# Questions and answers on a nanobody against NusA

The target is the probable transcription termination protein NusA from unclassified Halobacteriales, possibly only one domain of it, and the binder is a nanobody. Residues are numbered sequentially along each chain as shown.

Target sequence: MIRLSDEARQLIGFIETESGATVRDCLVGDERVVFVVAPGEMADAIGPQGKTVARIEERVNKRVELVEDADDPDIFVANALRPAAVYDVTVRDREGDTVAYAEVNTADFGAAIGRDGQNIQTATELADRHFDIDGIELAPEPESLLDAVTEARASRSSPRARSCANSLGGRSSP

Starting nanobody: QVQLQESGGGLVQAGGSLRLSCAASGNSFSTYNYGWYRQAPGKEREFVAAILPGGNTNYADSVKGRFTISRDNAKNTVYLQMNSLKPEDTAVYYCASLFTKYWGQGTQVTVSS

This is the structural model for those sequences.
Amino acid sequence: MIRLSDEARQLIGFIETESGATVRDCLVGDERVVFVVAPGEMADAIGPQGKTVARIEERVNKRVELVEDADDPDIFVANALRPAAVYDVTVRDREGDTVAYAEVNTADFGAAIGRDGQNIQTATELADRHFDIDGIELAPEPESLLDAVTEARASRSSPRARSCANSLGGRSSP
Amino acid sequence: QVQLQESGGGLVQAGGSLRLSCAASGNSFSTYNYGWYRQAPGKEREFVAAILPGGNTNYADSVKGRFTISRDNAKNTVYLQMNSLKPEDTAVYYCASLFTKYWGQGTQVTVSS
């Protein structure tokens, strides 16, 4: 059961009124406020050109961050670790702890942790509040999806040496 | 399930060095992340450094190039080597695991000018 402070309840009411989005949780920190927004409603909560978020930031005099809610704990943890690119999440019980293992590009470990650890601290608090997850581990993504595909082909076919393949690098825009 | 015990804090002159240690028990050491956080009087606790199970490290900007986190799996111990210490590094330093799940009691570091 998620308990909300009076301040968190008031802020949820304000953003819901301003945006029409459904907000399921709110963490109020010293330097920022984090809202958990119902799935599919992030655009409503952000508003045109970010105007709704900007209005909330003005009211609270703090940065506002949004996390998209999800019914699947793996998806929820990945959402909470944005802007880090999360490739997979596996939740396991280990030695009395429920731990989410998030595979993240090593270049994004800094983003997953965030300035002064605030991103990973927030993600951990949300994962605990929403799914009783005790902690998050960061692991490197698989070295290359293309390398993985190349290895699968080699194991399925001829004994020829595995060819080098292009890495899954760089994002390209359409 | 994890118990953490810091040691190695103390009083040091600006420009000096200290090495903090964090002994971990109660779980498989090699499979967990560990980190150091610090809290100066009247401030919130802040991230200093983390080391992941695979050995990757991450540092707060304020300590990059001066502090080094390391781990010794044979001794179940995490270290923070602090060089070129400044008065603004004065704080209680906490060892943590699973980022913010498990905490030690803290060790005081005081850097005098």

Structures and outcomes alike are computed here: likely, but not verified by any experiment.

## 1. S97W and Y102R

Would S97W and Y102R together, both in CDR3 of the starting nanobody, strengthen how the binder grips the target?

Prediction: Yes, the pair strengthens binding, and it becomes the running best. Ser97 has no steady contact with the target, whereas Trp97 lies against the target's Arg94, Asp97, Val99 and Gly135. Tyr102 hydrogen-bonds to the target's Asp97; Arg102 forms a salt bridge with it instead. A likely reason is that a broad aromatic ring adds contact surface while a positive charge suits an acidic partner. The two replacements come together, so neither can be credited alone.

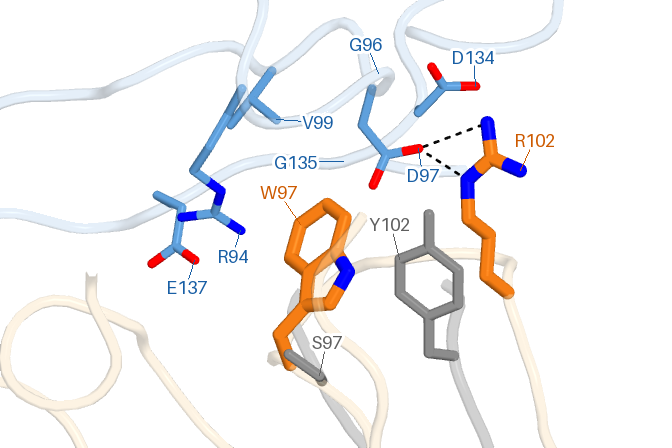
The S97W and Y102R replacements, with the old side chains in gray, the new ones in orange and target residues including Arg94, Asp97, Val99 and Gly135 in blue. Each close-up shows one of several predicted models, with close polar atoms joined by dashes; the discussion ignores those that don't recur across predictions.

## 2. A50T and K101Y

Is the variant with A50T in CDR2 and K101Y in CDR3 worse at binding than the running best?

Prediction: Yes, far worse, so the running best stays. Before the change, the binder's Ala50 only grazes the target's Ile113, but Lys101 forms a salt bridge with the target's Asp128. The model cannot place the variant confidently, so its new contacts cannot be read. Tyrosine has no positive charge to offer Asp128, which may account for part of the loss, though this trial does not separate the two replacements.

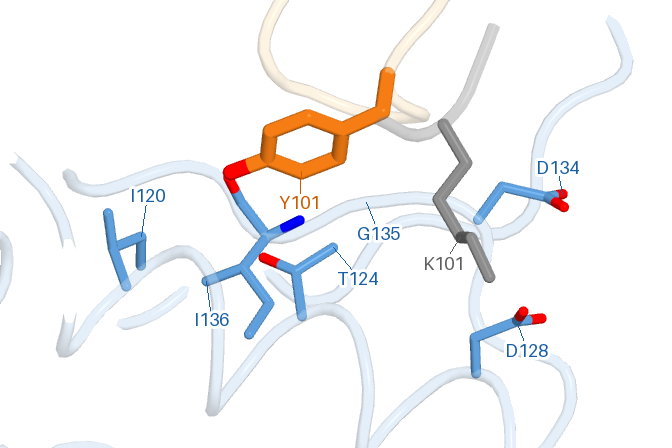
The K101Y replacement, with the variant laid onto the earlier design's pose and target residues including Thr124, Asp128 and Asp134 drawn.

## 3. N56D

Should N56D, in CDR2, go into the affinity-maturation round?

Prediction: No; it seems to undermine binding, and the running best is unchanged. Asn56 rests against the target's Phe109, and Asp56 still does. Elsewhere, the binder's Tyr32 even picks up a contact with the target's Glu137. The contacts therefore do not explain the loss. One possibility is that a full negative charge is less at ease than a neutral amide beside a greasy aromatic ring.

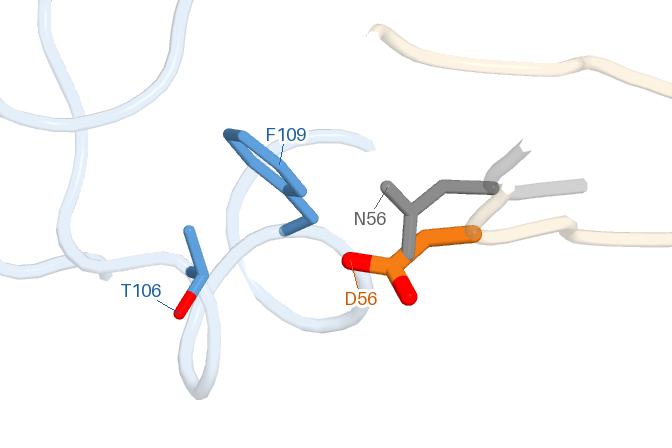
The N56D replacement, with the target's Thr106 and Phe109 drawn.

## 4. F99L

Should F99L, in CDR3, be considered a gain-of-binding variant?

Prediction: No, it loses binding, and the running best stays in place. Phe99 packs against the target's Ile120, Ile136 and Leu138, and its backbone pairs with that of Ile136. Leu99 keeps only the Ile120 packing, and its backbone hydrogen-bonds to the target's Thr124 instead. The binder's Lys101 also loses its packing on the target's Asp128. The smaller, non-aromatic side chain probably fills this hydrophobic patch less completely.

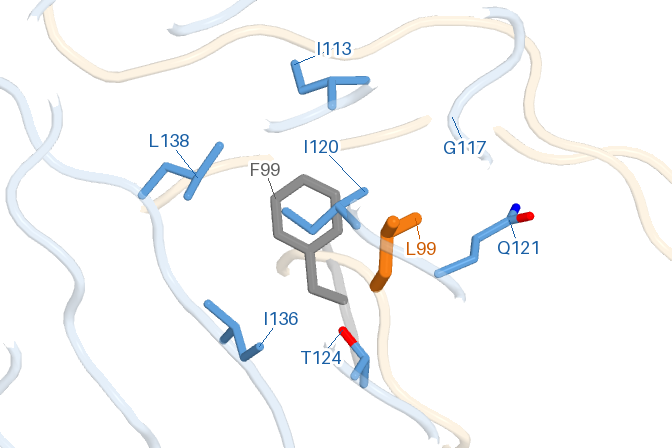
The F99L replacement, with target residues including Ile120, Thr124, Ile136 and Leu138 drawn.

## 5. T31R and L98R

Would T31R in CDR1 and L98R in CDR3, made together, strengthen how the binder grips the target?

Prediction: No, they weaken the grip severely, and the running best is kept. Neither original side chain does much in the model: Thr31 grazes the target's Glu137, and Leu98 grazes Ile136. With both arginines in place, the nanobody has no reliably predicted position, so there are no new contacts to interpret. The contacts do not show why the loss is so large, nor which arginine matters more.

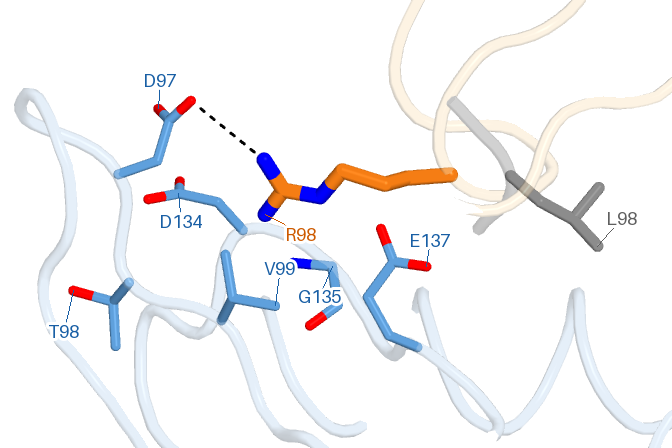
The L98R replacement, with target residues including Asp97, Val99, Asp134 and Glu137 drawn.

## 6. K101I

Is the K101I variant, changed in CDR3, worse at binding than the running best?

Prediction: Yes, far worse, and the running best carries on. Lys101 packs against the target's Asp128 and forms a salt bridge with it. Ile101 touches the target's Ile120 instead, and the whole nanobody settles in a different pose. Isoleucine is greasy and uncharged, so the likeliest cost is the lost attraction to Asp128; the new hydrophobic contact does not appear to make up for it.

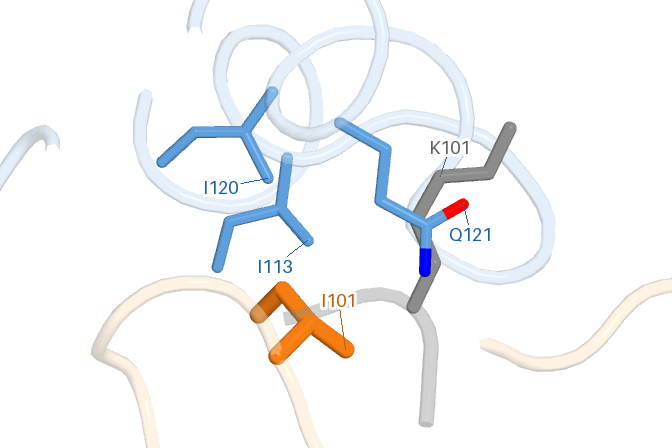
The K101I replacement, with the old binder laid onto the new pose and the target's Ile113, Ile120 and Gln121 drawn.

## 7. K101P

Should K101P, at the same CDR3 position, go into the affinity-maturation round?

Prediction: No; it seems to undermine binding badly, and the running best does not change. The contact at stake is again the salt bridge between the binder's Lys101 and the target's Asp128. With proline there, the model finds no placement it can trust. Proline is neutral and cannot replace that charge, which is probably at least part of the problem.

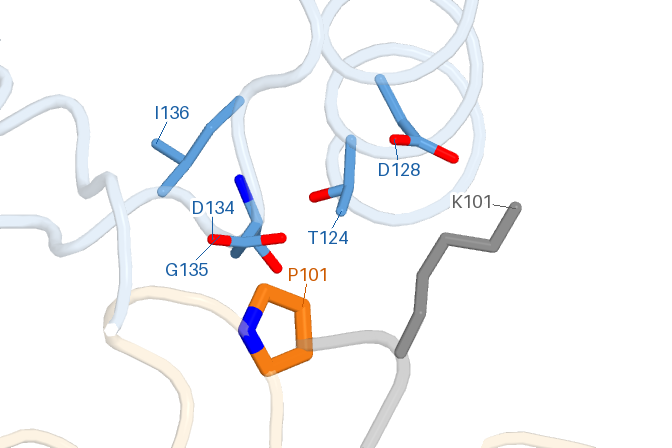
The K101P replacement, with the variant laid onto the earlier design's pose and target residues including Thr124, Asp128 and Asp134 drawn.

## 8. L98K

Should L98K, in CDR3, be considered a gain-of-binding variant?

Prediction: No, it loses binding by a wide margin, and the running best remains. Leu98 makes only slight contact with the target's Ile136, so little seems to be given up, yet the lysine variant has no dependable predicted pose. The acidic residues Asp97 and Glu137 of the target lie nearby, but that does not rescue it. The contacts leave the cause open; perhaps a charged side chain is simply costly to bury here.

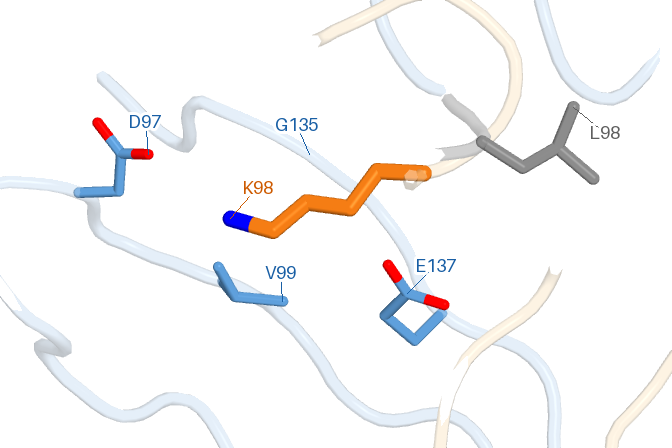
The L98K replacement, with the target's Asp97, Val99, Gly135 and Glu137 drawn.

## 9. L98M

Would L98M, in CDR3, strengthen how the binder grips the target?

Prediction: Yes, it strengthens binding, and this variant becomes the running best. Where Leu98 scarcely meets the target, Met98 packs on its Asp97, Val99, Asp134 and Gly135. Nearby, the binder's Thr100 gains a hydrogen bond to the backbone of the target's Asp134, and Lys101 gains a salt bridge with Glu125. Methionine is uncharged, long and flexible, which probably helps it reach more of this surface.

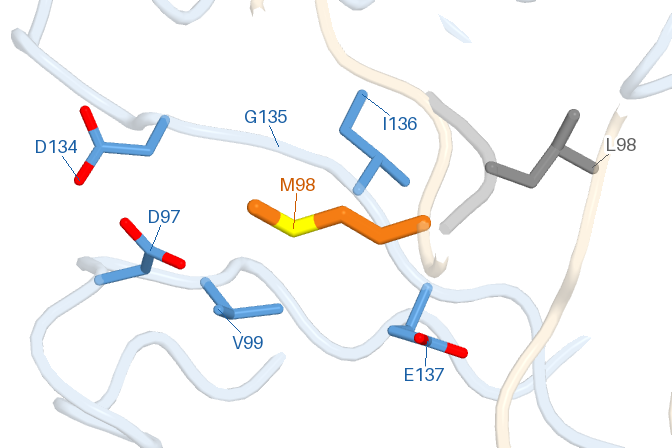
The L98M replacement, with target residues including Asp97, Val99, Asp134 and Gly135 drawn.

## 10. M98R

Is the M98R variant, changed in CDR3, worse at binding than the running best?

Prediction: Yes, far worse, so Met98 is retained. Methionine's packing on the target's Asp97, Val99, Asp134 and Gly135 is what the replacement puts at risk, and the arginine variant cannot be placed with confidence. Arginine is also long, so reach alone does not seem to be enough. Its charge is the more likely difficulty, even with acidic target residues close by.

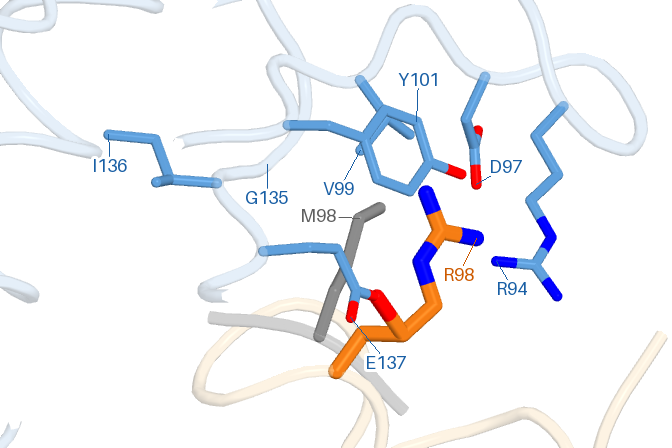
The M98R replacement, with target residues including Asp97, Val99, Gly135 and Glu137 drawn.

## 11. Y32E

Should Y32E, in CDR1, go into the affinity-maturation round?

Prediction: Yes; it seems to boost binding, and the variant is carried forward as the running best. Tyr32 packs on the target's Arg94 and hydrogen-bonds to it, while Glu32 forms a salt bridge with the same residue. The binder's Trp97 also gains packing on Arg94 and a hydrogen bond to the target's Glu137. Opposite charges probably favor the change, although Glu32 also sits near Glu137, a like charge that may take back some of the benefit.

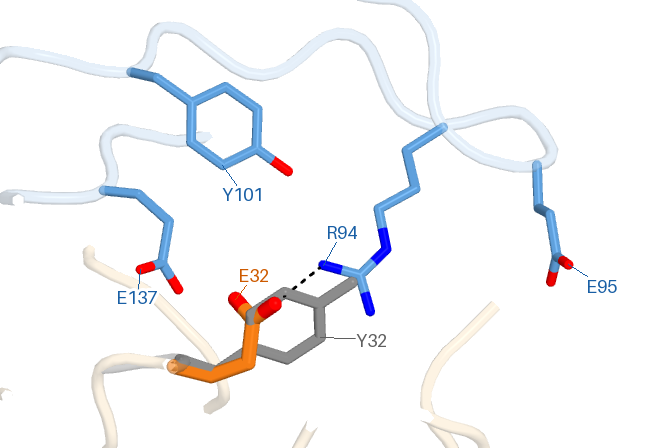
The Y32E replacement, with the target's Arg94, Glu95, Tyr101 and Glu137 drawn.

## 12. L52V

Should L52V, in CDR2, be considered a gain-of-binding variant?

Prediction: No, it loses binding heavily, and the running best holds. Leu52 packs on the target's Phe109, Ile113 and Leu138; Val52 keeps only Phe109. The losses spread, too: the binder's Glu32 no longer forms its salt bridge with the target's Arg94, and Asn33 drops a backbone hydrogen bond to Glu137. Valine is as greasy as the site seems to want, but probably too short to reach all three partners.

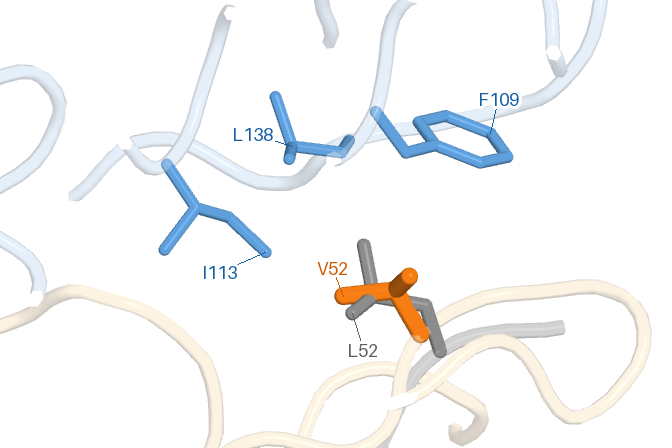
The L52V replacement, with the target's Phe109, Ile113 and Leu138 drawn.

## 13. L52F

Would L52F, in CDR2, strengthen how the binder grips the target?

Prediction: No, it weakens the grip greatly, and Leu52 stays in the running best. Phe52 still packs on the target's Phe109, Ile113 and Leu138, just as Leu52 does. Its neighbors fare less well: the binder's Pro53 loses the target's Pro140, Asn56 loses Phe109, and Met98 loses Asp134. The larger ring may crowd its surroundings, though the contacts alone do not settle that.

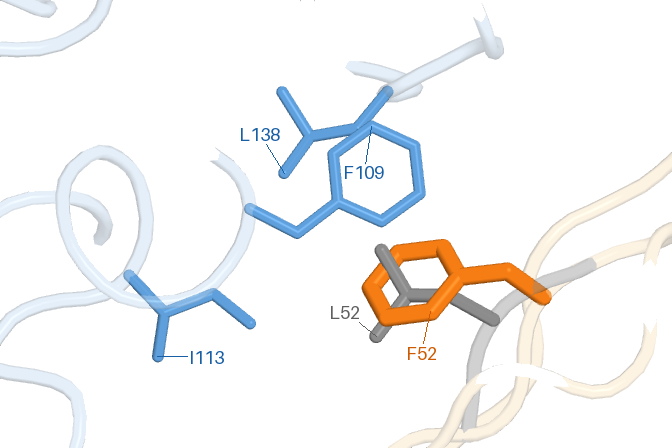
The L52F replacement, with the target's Phe109, Ile113 and Leu138 drawn.

## 14. N27V

Is the N27V variant, changed in CDR1, worse at binding than the running best?

Prediction: No, they're comparable, so the running best is left as it is. The backbone of Asn27 hydrogen-bonds to the target's Arg94, whereas Val27 has only a faint contact there. The binder's Val2 gains packing on the target's Glu95, which may offset the loss. Since the original hydrogen bond comes from the backbone, the asparagine side chain itself is probably not essential.

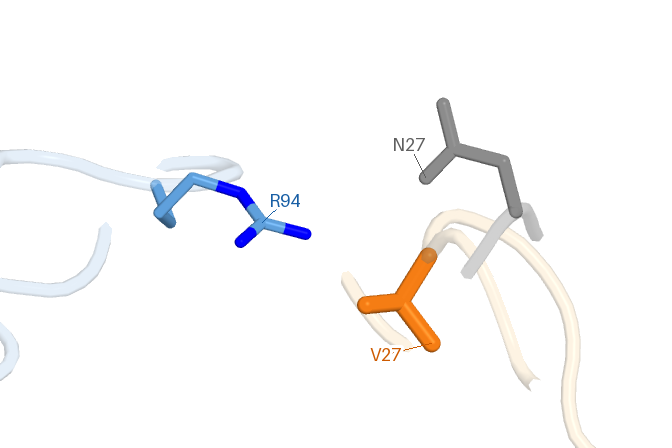
The N27V replacement, with the target's Arg94 drawn.

## 15. E32N and L52F

Should E32N in CDR1 and L52F in CDR2, made together, go into the affinity-maturation round?

Prediction: No; the pair seems to undermine binding, and the running best is kept. Asn32 hydrogen-bonds to the target's Arg94 but, being neutral, cannot keep the salt bridge Glu32 makes. Phe52 retains its three hydrophobic partners, while the binder's Pro53 and Asn56 again lose theirs. L52F alone is already predicted to be harmful, so the share owed to E32N remains unknown.

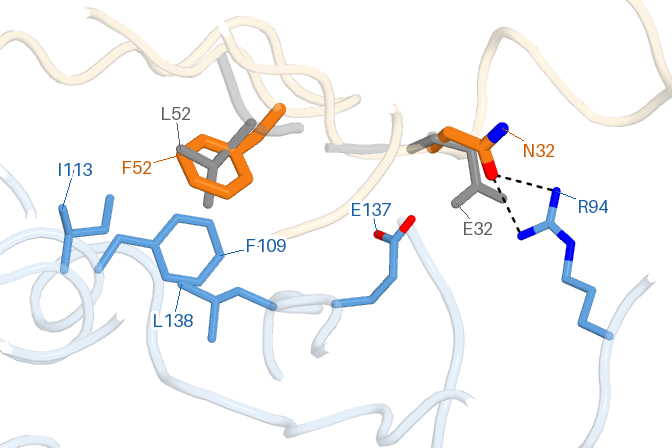
The E32N and L52F replacements, with the target's Arg94, Phe109, Ile113, Glu137 and Leu138 drawn.

## 16. F99L

Should F99L, now made in the current running best, be considered a gain-of-binding variant?

Prediction: No, it loses binding, as it does in the earlier background. Phe99 packs on the target's Ile113, Ile120 and Leu138 and pairs backbone to backbone with Ile136; Leu99 keeps only Ile120. The binder's Thr100 gains contacts with the target's Gln121 and Thr124, without apparent rescue. Once more, the smaller side chain probably covers too little of the hydrophobic patch.

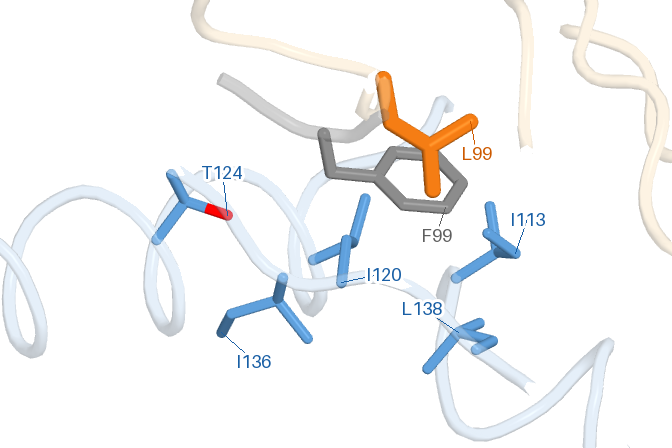
The F99L replacement, with the target's Ile113, Ile120, Thr124, Ile136 and Leu138 drawn.

## The overall best design

The overall best is the variant from trial 11, which carries S97W, Y102R, L98M and Y32E. It is predicted to bind far better than the starting nanobody.

Best design: QVQLQESGGGLVQAGGSLRLSCAASGNSFSTENYGWYRQAPGKEREFVAAILPGGNTNYADSVKGRFTISRDNAKNTVYLQMNSLKPEDTAVYYCAWMFTKRWGQGTQVTVSS

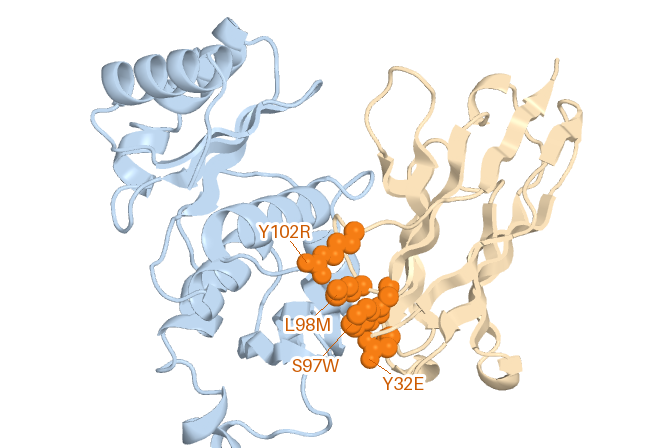
The whole final complex, with the target in pale blue, the binder in pale orange and the side chains that differ from the start as orange spheres.

## What does this target want from a binder?

The predictions favor a greasy core ringed by well-placed charges. At the core, binder position 99 favors phenylalanine against the target's Ile113, Ile120 and Leu138; leucine is worse in both backgrounds. Position 52 favors leucine, since shorter valine and bulkier phenylalanine both do badly. Position 98 favors a flexible, uncharged side chain: methionine beats leucine, while lysine and arginine are strongly disfavored.

Around the core, position 101 favors lysine facing the target's Glu125 and Asp128. Isoleucine and proline each fail there, as does tyrosine, though only alongside A50T. Position 32 favors glutamate opposite the target's Arg94 over tyrosine; asparagine is tested only together with L52F. Trp97 and Arg102 help as a pair, with their separate shares unknown. Position 56 favors asparagine over aspartate, while position 27 appears tolerant.

What to avoid, then, is resizing Leu52, trimming Phe99, removing the charge of Lys101 or putting a positive charge at position 98. That last case is the most instructive: acidic residues nearby do not make every position welcoming to a basic side chain.